# Designing a minibinder against a Lactobacillus phage capsid protein

An arginine, long and positively charged, stands on a helical stretch of this Lactobacillus phage capsid protein, on a surface it shares with leucines, amides and other charged side chains. The starting binder is a 63-residue miniprotein with two helices joined by a loop.

Target sequence: MDRDFLKKLGLTDEIADKVMDQHDKDVQQLKDNNAELQSTNDSLNEQITSNAKQLKDLKKVAGDNEELQAKLDKAMSDSQEREKKLKDQIATQRKNFAVGNALRDAGAKNSKAVEALLDLDKVSLDDNGQLIGISDQIDNIKKSDSYLFNSESKPNVEFGAKGNPSNTDNKGEKSIVDIIQANMEKGK

Starting binder: MEELIEAQIDLLEEMLSSGDVSPQFREMAQQFLQNLQQMMQLLRQQQRMMRRQRRRRRRRRRR

A model of the two together, with the target as the first chain:
Amino acid sequence: MDRDFLKKLGLTDEIADKVMDQHDKDVQQLKDNNAELQSTNDSLNEQITSNAKQLKDLKKVAGDNEELQAKLDKAMSDSQEREKKLKDQIATQRKNFAVGNALRDAGAKNSKAVEALLDLDKVSLDDNGQLIGISDQIDNIKKSDSYLFNSESKPNVEFGAKGNPSNTDNKGEKSIVDIIQANMEKGK
Amino acid sequence: MEELIEAQIDLLEEMLSSGDVSPQFREMAQQFLQNLQQMMQLLRQQQRMMRRQRRRRRRRRRR
């Protein structure tokens, strides 16, 4: 979302500035909430690892008591299963958050709507926090479903210099402004 | 996660109440039980924080 898009909807500079301020606050709060959630997940992961060590230590002290050994073996197995599920949940949450950010940065009006068109099995998050396999998918969705994106989501600087589609009299693809104007009238 | 911790607390309390454990096992199990109870307190605090943040988001959407 940017100021040029809001001006095309007939909003004044003053109103567009207020909308962008609220948008920036909303985005910052999402980032703050994610940072807090990530810290919580890291603490839980450390605690479950410490828990697994305590079970192992307790098993060493249980000696030849077969009943205690069996109960502790089951508890260790359950803890290992939960730890794996937690790590998978953390990895999935990190990927989904990074995907949502990438879609918002690319200009998606509704990140969940665009996410439904992604093949997330081909998207991965590397150790540096970078998404792999998403850029080409976003570009393809912008071509096929441009109505899901803001009209100015341009990743490069030469949008107007390389035969911008605005040079054509009857654009085959509707601009995002045309689609939003129609939707706003129907939503009344 | 709460269910795992609760199950481990129940297990430790059962083992300690049986009376058929060595003094060393009892001491270590009691320390582990204290650690699990502290984990449960932390989880409840974190759940309260998450519920509070969800209420803030709902109020903003309604406005």

Every structure here, and every gain, loss or tie, is a computational estimate rather than a measurement. Each step edits the parent, the best binder so far, and is compared with it.

## Step 1

What do F25Y and M49Q, both in helix 2, do to the starting design?

Result: Predicted affinity decreases sharply, and the complex cannot be modelled reliably. In the parent, binder F25 nestles among target L58, V61, A62, L68 and L72, while binder M49 touches target E36. A tyrosine hydroxyl may suit that nonpolar patch poorly, though either edit could be responsible.

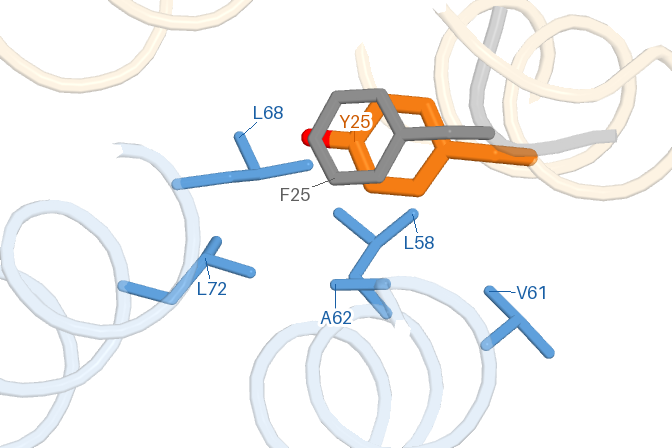
F25Y beside target L58, V61, A62, L68 and L72, with the old side chain gray, the new one orange and target residues blue. Only one of the repeated predictions is pictured each time, with dashes for its possible hydrogen bonds; only those that persist from model to model count as bonds in the text.

## Step 2

How does I5V, which trims a carbon from helix 1, fare?

Result: The variant is predicted to bind more tightly and becomes the parent. Neither side chain holds a steady target contact. Binder Q46 newly meets target L44, but the contacts do not explain how this distant edit helps.

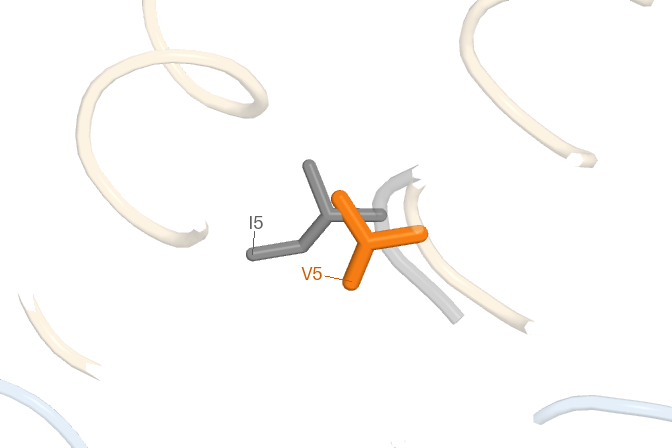
I5V, with no target residue close enough to draw.

## Step 3

What happens when F25Y is paired with L42I in helix 2?

Result: The pair is computed to be highly unfavorable, with no trustworthy placement of the binder. The parent's L42 rests against target S43 and L44, and isoleucine's early branching could disturb that fit. Two large setbacks now share F25Y, which casts suspicion on the hydroxyl without isolating it.

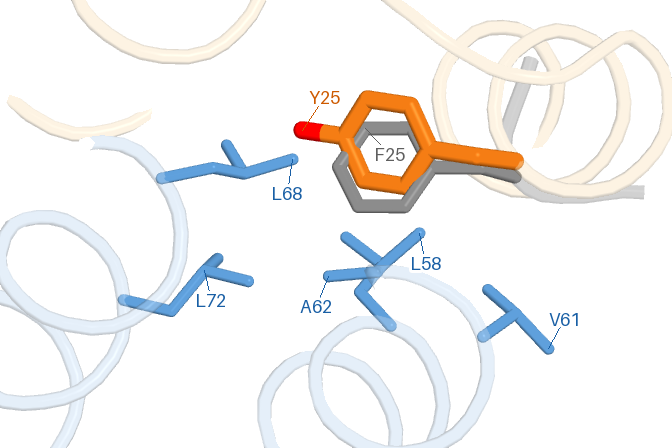
F25Y with target L58, V61, A62, L68 and L72.

## Step 4

What is the effect of F32H and M50A in helix 2?

Result: Predicted affinity decreases. Binder H32 keeps phenylalanine's contacts with target Q54, L55 and L58 and hydrogen-bonds to N51. However, binder A50 loses methionine's hold on target L37, and binder F25 slips off target L72. The lost nonpolar contact may outweigh the new hydrogen bond.

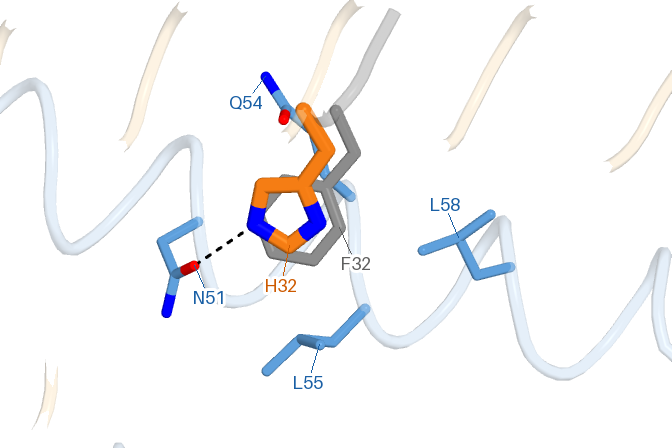
F32H among target N51, Q54, L55 and L58.

## Step 5

How do F25L and Q53F together compare with the parent?

Result: Predicted affinity is about the same, so the parent stays. Binder L25 retains target L58 and V61 but gives up A62, L68 and L72, and binder M15 loses target K71 and L72. Meanwhile binder F53 lies against target L30, N33, N34 and L37, where glutamine made only glancing contact. A gain at one end may offset a loss at the other.

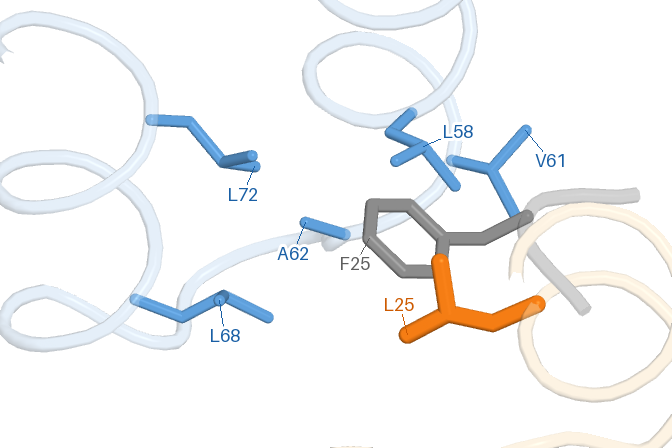
F25L with target L58, V61, A62, L68 and L72.

## Step 6

What follows from V21W in the loop and N35L in helix 2?

Result: The variant is predicted to bind far more weakly, and its position on the target is uncertain. Binder V21 only grazes target L68, and tryptophan may be too bulky there. Leucine's side chain also cannot reproduce the hydrogen bond from binder N35 to target Q54. Either could matter.

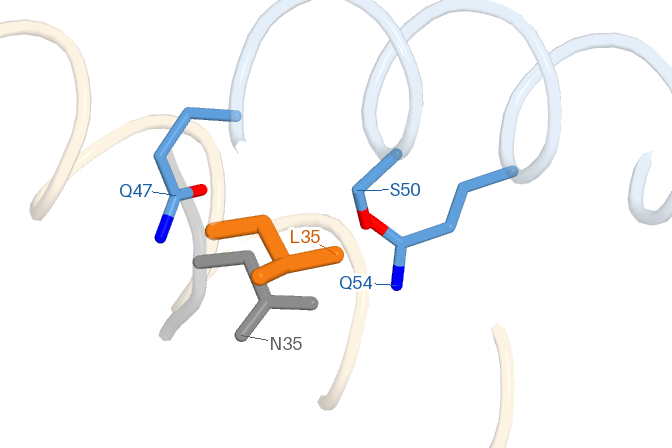
N35L near target Q47, S50 and Q54, with the variant laid onto the parent's pose.

## Step 7

How does helix 2 take Q31E and M50W?

Result: The variant underperforms in silico. Binder position 31 brushes target Q54 before and after. Binder W50 loses methionine's contact with target L37, and binder Q46 leaves target L44. Both a smaller and a larger replacement for M50 have now lost L37, suggesting that methionine's flexible reach matters, although neither was tested alone.

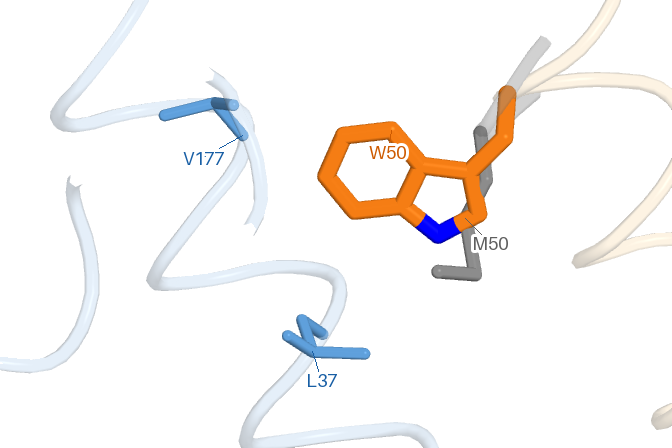
M50W with target L37 and V177, the parent laid onto the new pose.

## Step 8

What do M39E and Q53M, both in helix 2, do?

Result: They are predicted to strengthen binding, and both pass into the new parent. Binder E39 keeps methionine's contacts with target Q47 and I48, adding a hydrogen bond to N51 and a salt bridge with R82. Binder M53 settles against target N33 and L37, which glutamine only skimmed. Binder M1, L4 and V5 also gain contacts with target K85, E81 and R82, respectively. Charge pairing is a plausible contributor, but the two edits cannot be separated.

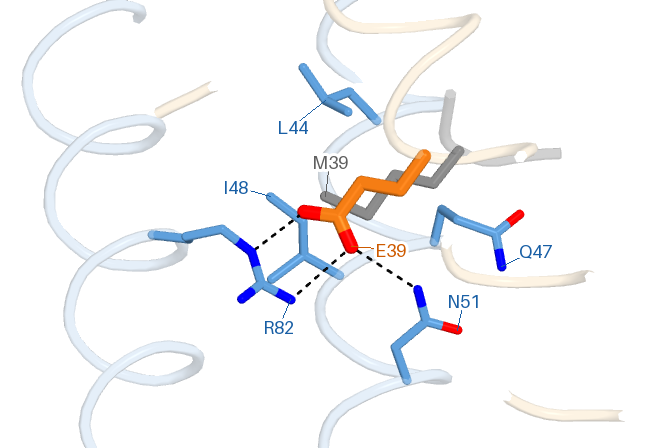
M39E among target L44, Q47, I48, N51 and R82.

## Step 9

What comes of R60D, a charge reversal near the end of helix 2?

Result: The edit is computed to be neutral and is not kept. Binder R60 forms a salt bridge with target D26 in the starting design, but has no steady contact in this parent. Neither does aspartate, which probably explains the indifference.

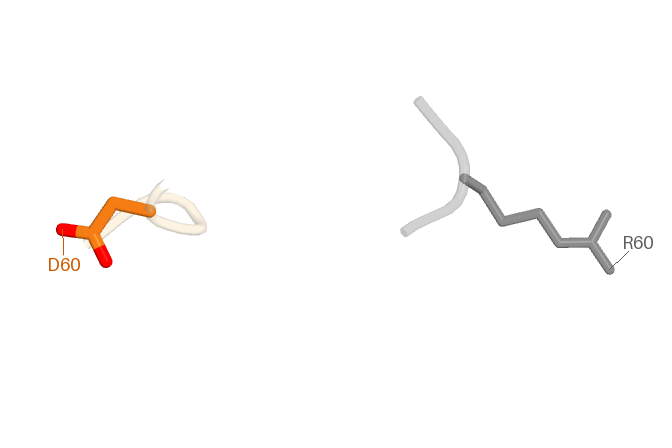
R60D, with the parent laid onto the new pose and no target residue close enough to draw.

## Step 10

How do L4R in helix 1 and N35S in helix 2 fare?

Result: Predicted affinity is essentially unchanged, and the parent stands. Binder R4 turns leucine's contacts with target D78 and E81 into salt bridges and still touches R82. Binder S35 preserves the hydrogen bond to target Q54 and adds one, involving backbone, to Q47. Binder M1 loses target L86. Exposed salt bridges compete with water, so they may add little.

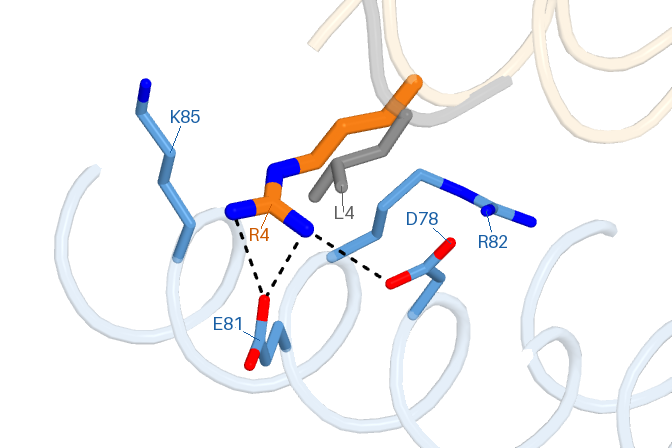
L4R beside target D78, E81, R82 and K85.

## Step 11

What does L4S do on its own?

Result: The variant ties with the parent in silico and is set aside. Binder S4 gives up target D78 and E81 but touches and hydrogen-bonds to R82, while binder M1 again loses target L86. Position 4 appears tolerant of very different side chains.

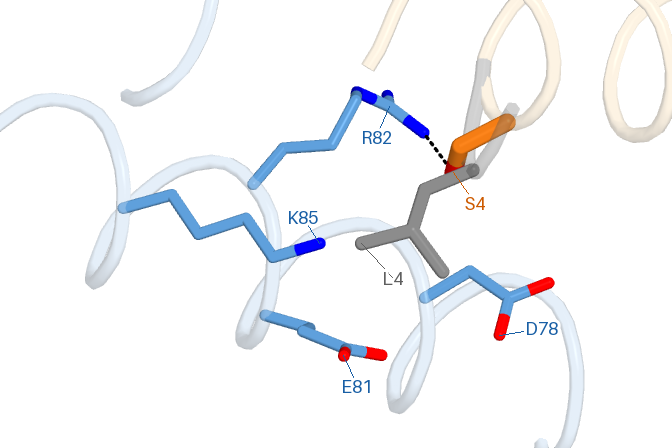
L4S beside target D78, E81, R82 and K85.

## Step 12

What is the outcome of Q46R and M49F in helix 2?

Result: The pair is predicted to weaken binding. Binder R46 keeps glutamine's hydrogen bonds to target N41 and Q89, adds one to Q93, and touches L37, L44 and L86. Binder F49 retains target E36 and L37 but loses T40. Elsewhere, binder L4 leaves target D78, and binder R57 approaches the like-charged target K112. Repulsion or a strained fit may outweigh the added contacts.

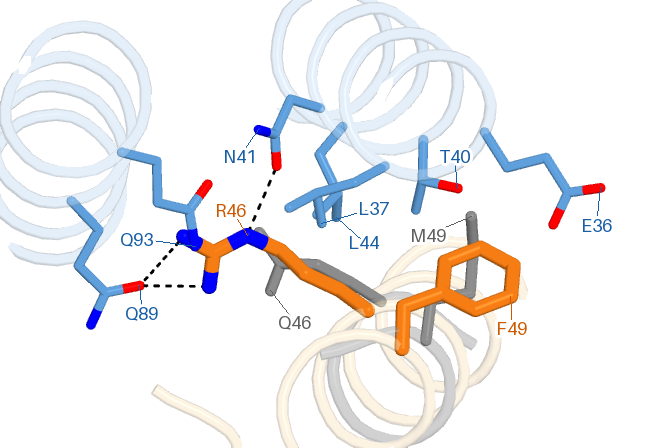
Q46R and M49F with target E36, L37, T40, N41, L44, Q89 and Q93.

## Step 13

How do F32L and M49L, also in helix 2, compare?

Result: Predicted affinity increases, and this variant becomes the parent. Binder L32 keeps target N51, Q54 and L55 but releases L58, which binder A29 now reaches. Binder L36 gains target N51, while binder Q8 loses a hydrogen bond to the backbone of target A75. Binder L49 holds target E36 and L37 and drops T40, just as F49 does, so losing T40 need not be costly. Removing the ring at position 32 may let the helices sit closer, though neither edit is isolated.

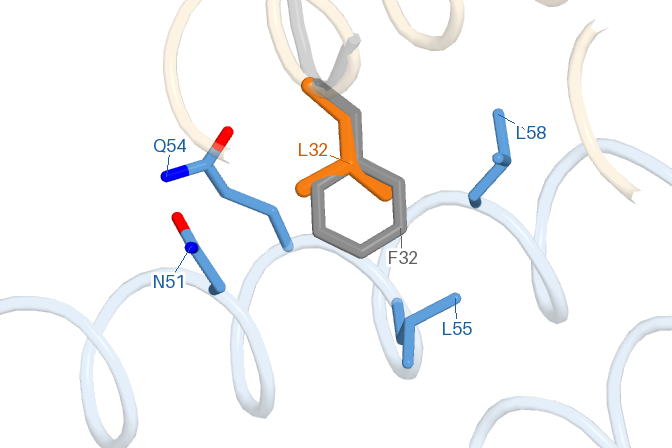
F32L among target N51, Q54, L55 and L58.

## Step 14

What do L12V in helix 1 and Q24L in helix 2 change?

Result: The predicted effect is negligible, so neither is retained. Binder V12 loses leucine's faint contact with target L58, binder L24 touches target V61 as glutamine does, and binder Q8 regains its bond to target A75. Both edited positions seem peripheral.

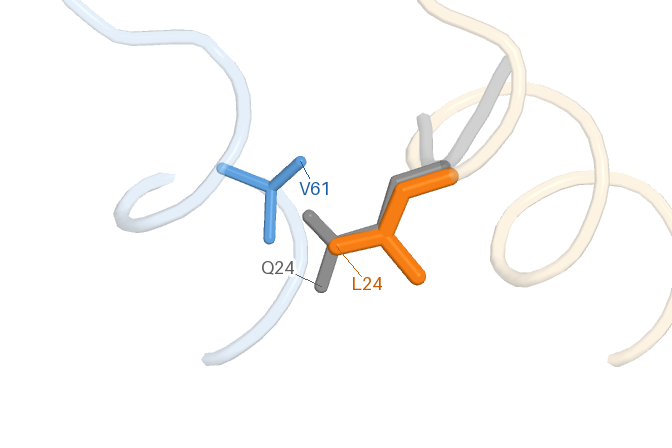
Q24L next to target V61.

## Step 15

What happens with L11A in helix 1 and R52A in helix 2?

Result: The variant is predicted to bind about as tightly as the parent, which stays. Yet binder position 11 loses target K71, K74 and A75, position 52 loses its salt bridge with target E36, and V21 leaves target L68. The contacts do not explain the tie, but these interactions appear dispensable.

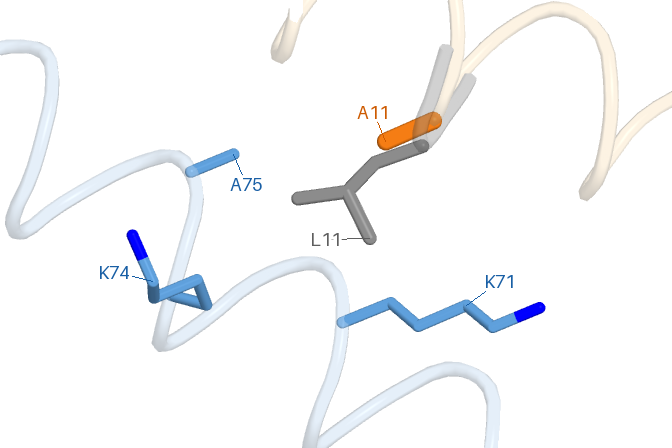
L11A with target K71, K74 and A75.

## Step 16

How does the parent respond to E39K and L42F in helix 2?

Result: Predicted affinity decreases steeply, and no dependable model of the complex emerges. Binder E39 pairs with target R82 and hydrogen-bonds to N51, so lysine would likely replace attraction with repulsion. Phenylalanine may also crowd target S43, L44 and Q47, where binder L42 sits. Either edit could contribute.

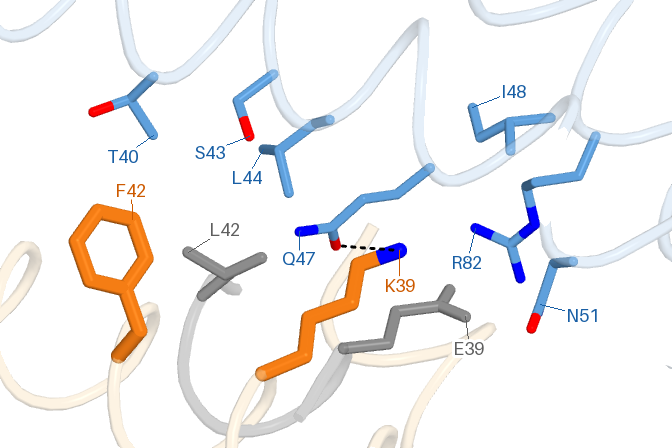
E39K and L42F with target T40, S43, L44, Q47, I48, N51 and R82.

## What this target wants

The best design comes from step 13 and carries I5V, F32L, M39E, M49L and Q53M. It is predicted to bind far more tightly than the start, with a confidently modelled interface.

Final binder: MEELVEAQIDLLEEMLSSGDVSPQFREMAQQLLQNLQQEMQLLRQQQRLMRRMRRRRRRRRRR

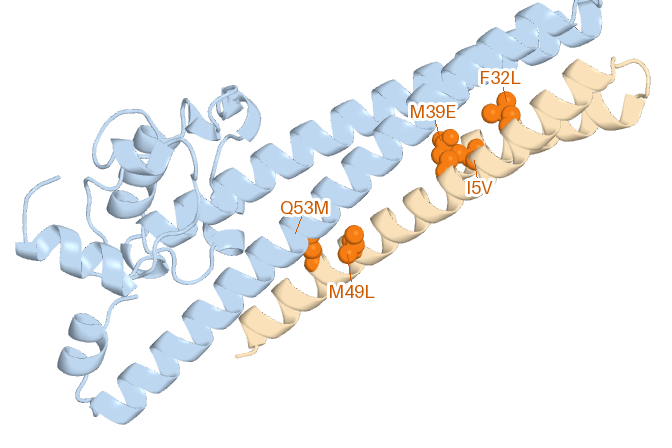
The final complex, with the target pale blue, the binder pale orange and side chains that differ from the start as orange spheres.

The predictions favor a long nonpolar face with a few well-placed polar groups. At one end, binder F25, supported by M15 and M28, covers the target patch around L58, V61 and L68. At the other, binder L49 and M50 cover target L37, with M53 beside target N33 and N34. Between them, the models favor leucine at binder 32 and 42, against target L55 and L44, respectively.

The favored polar groups are glutamate at binder 39, facing target R82 and N51, a small hydrogen-bonding side chain at 35 for target Q54, and glutamine at 46 for target N41 and Q89. Valine is preferred to isoleucine at binder 5, for unclear reasons, while binder 4, 11, 12, 24, 52 and 60 look permissive.

Most of this evidence comes from paired edits. With that caution, the predictions favor avoiding tyrosine at binder 25, histidine at 32, positive charge at 39 or 46, tryptophan at 21, leucine at 35, and large changes of size or shape at 42, 49 and 50.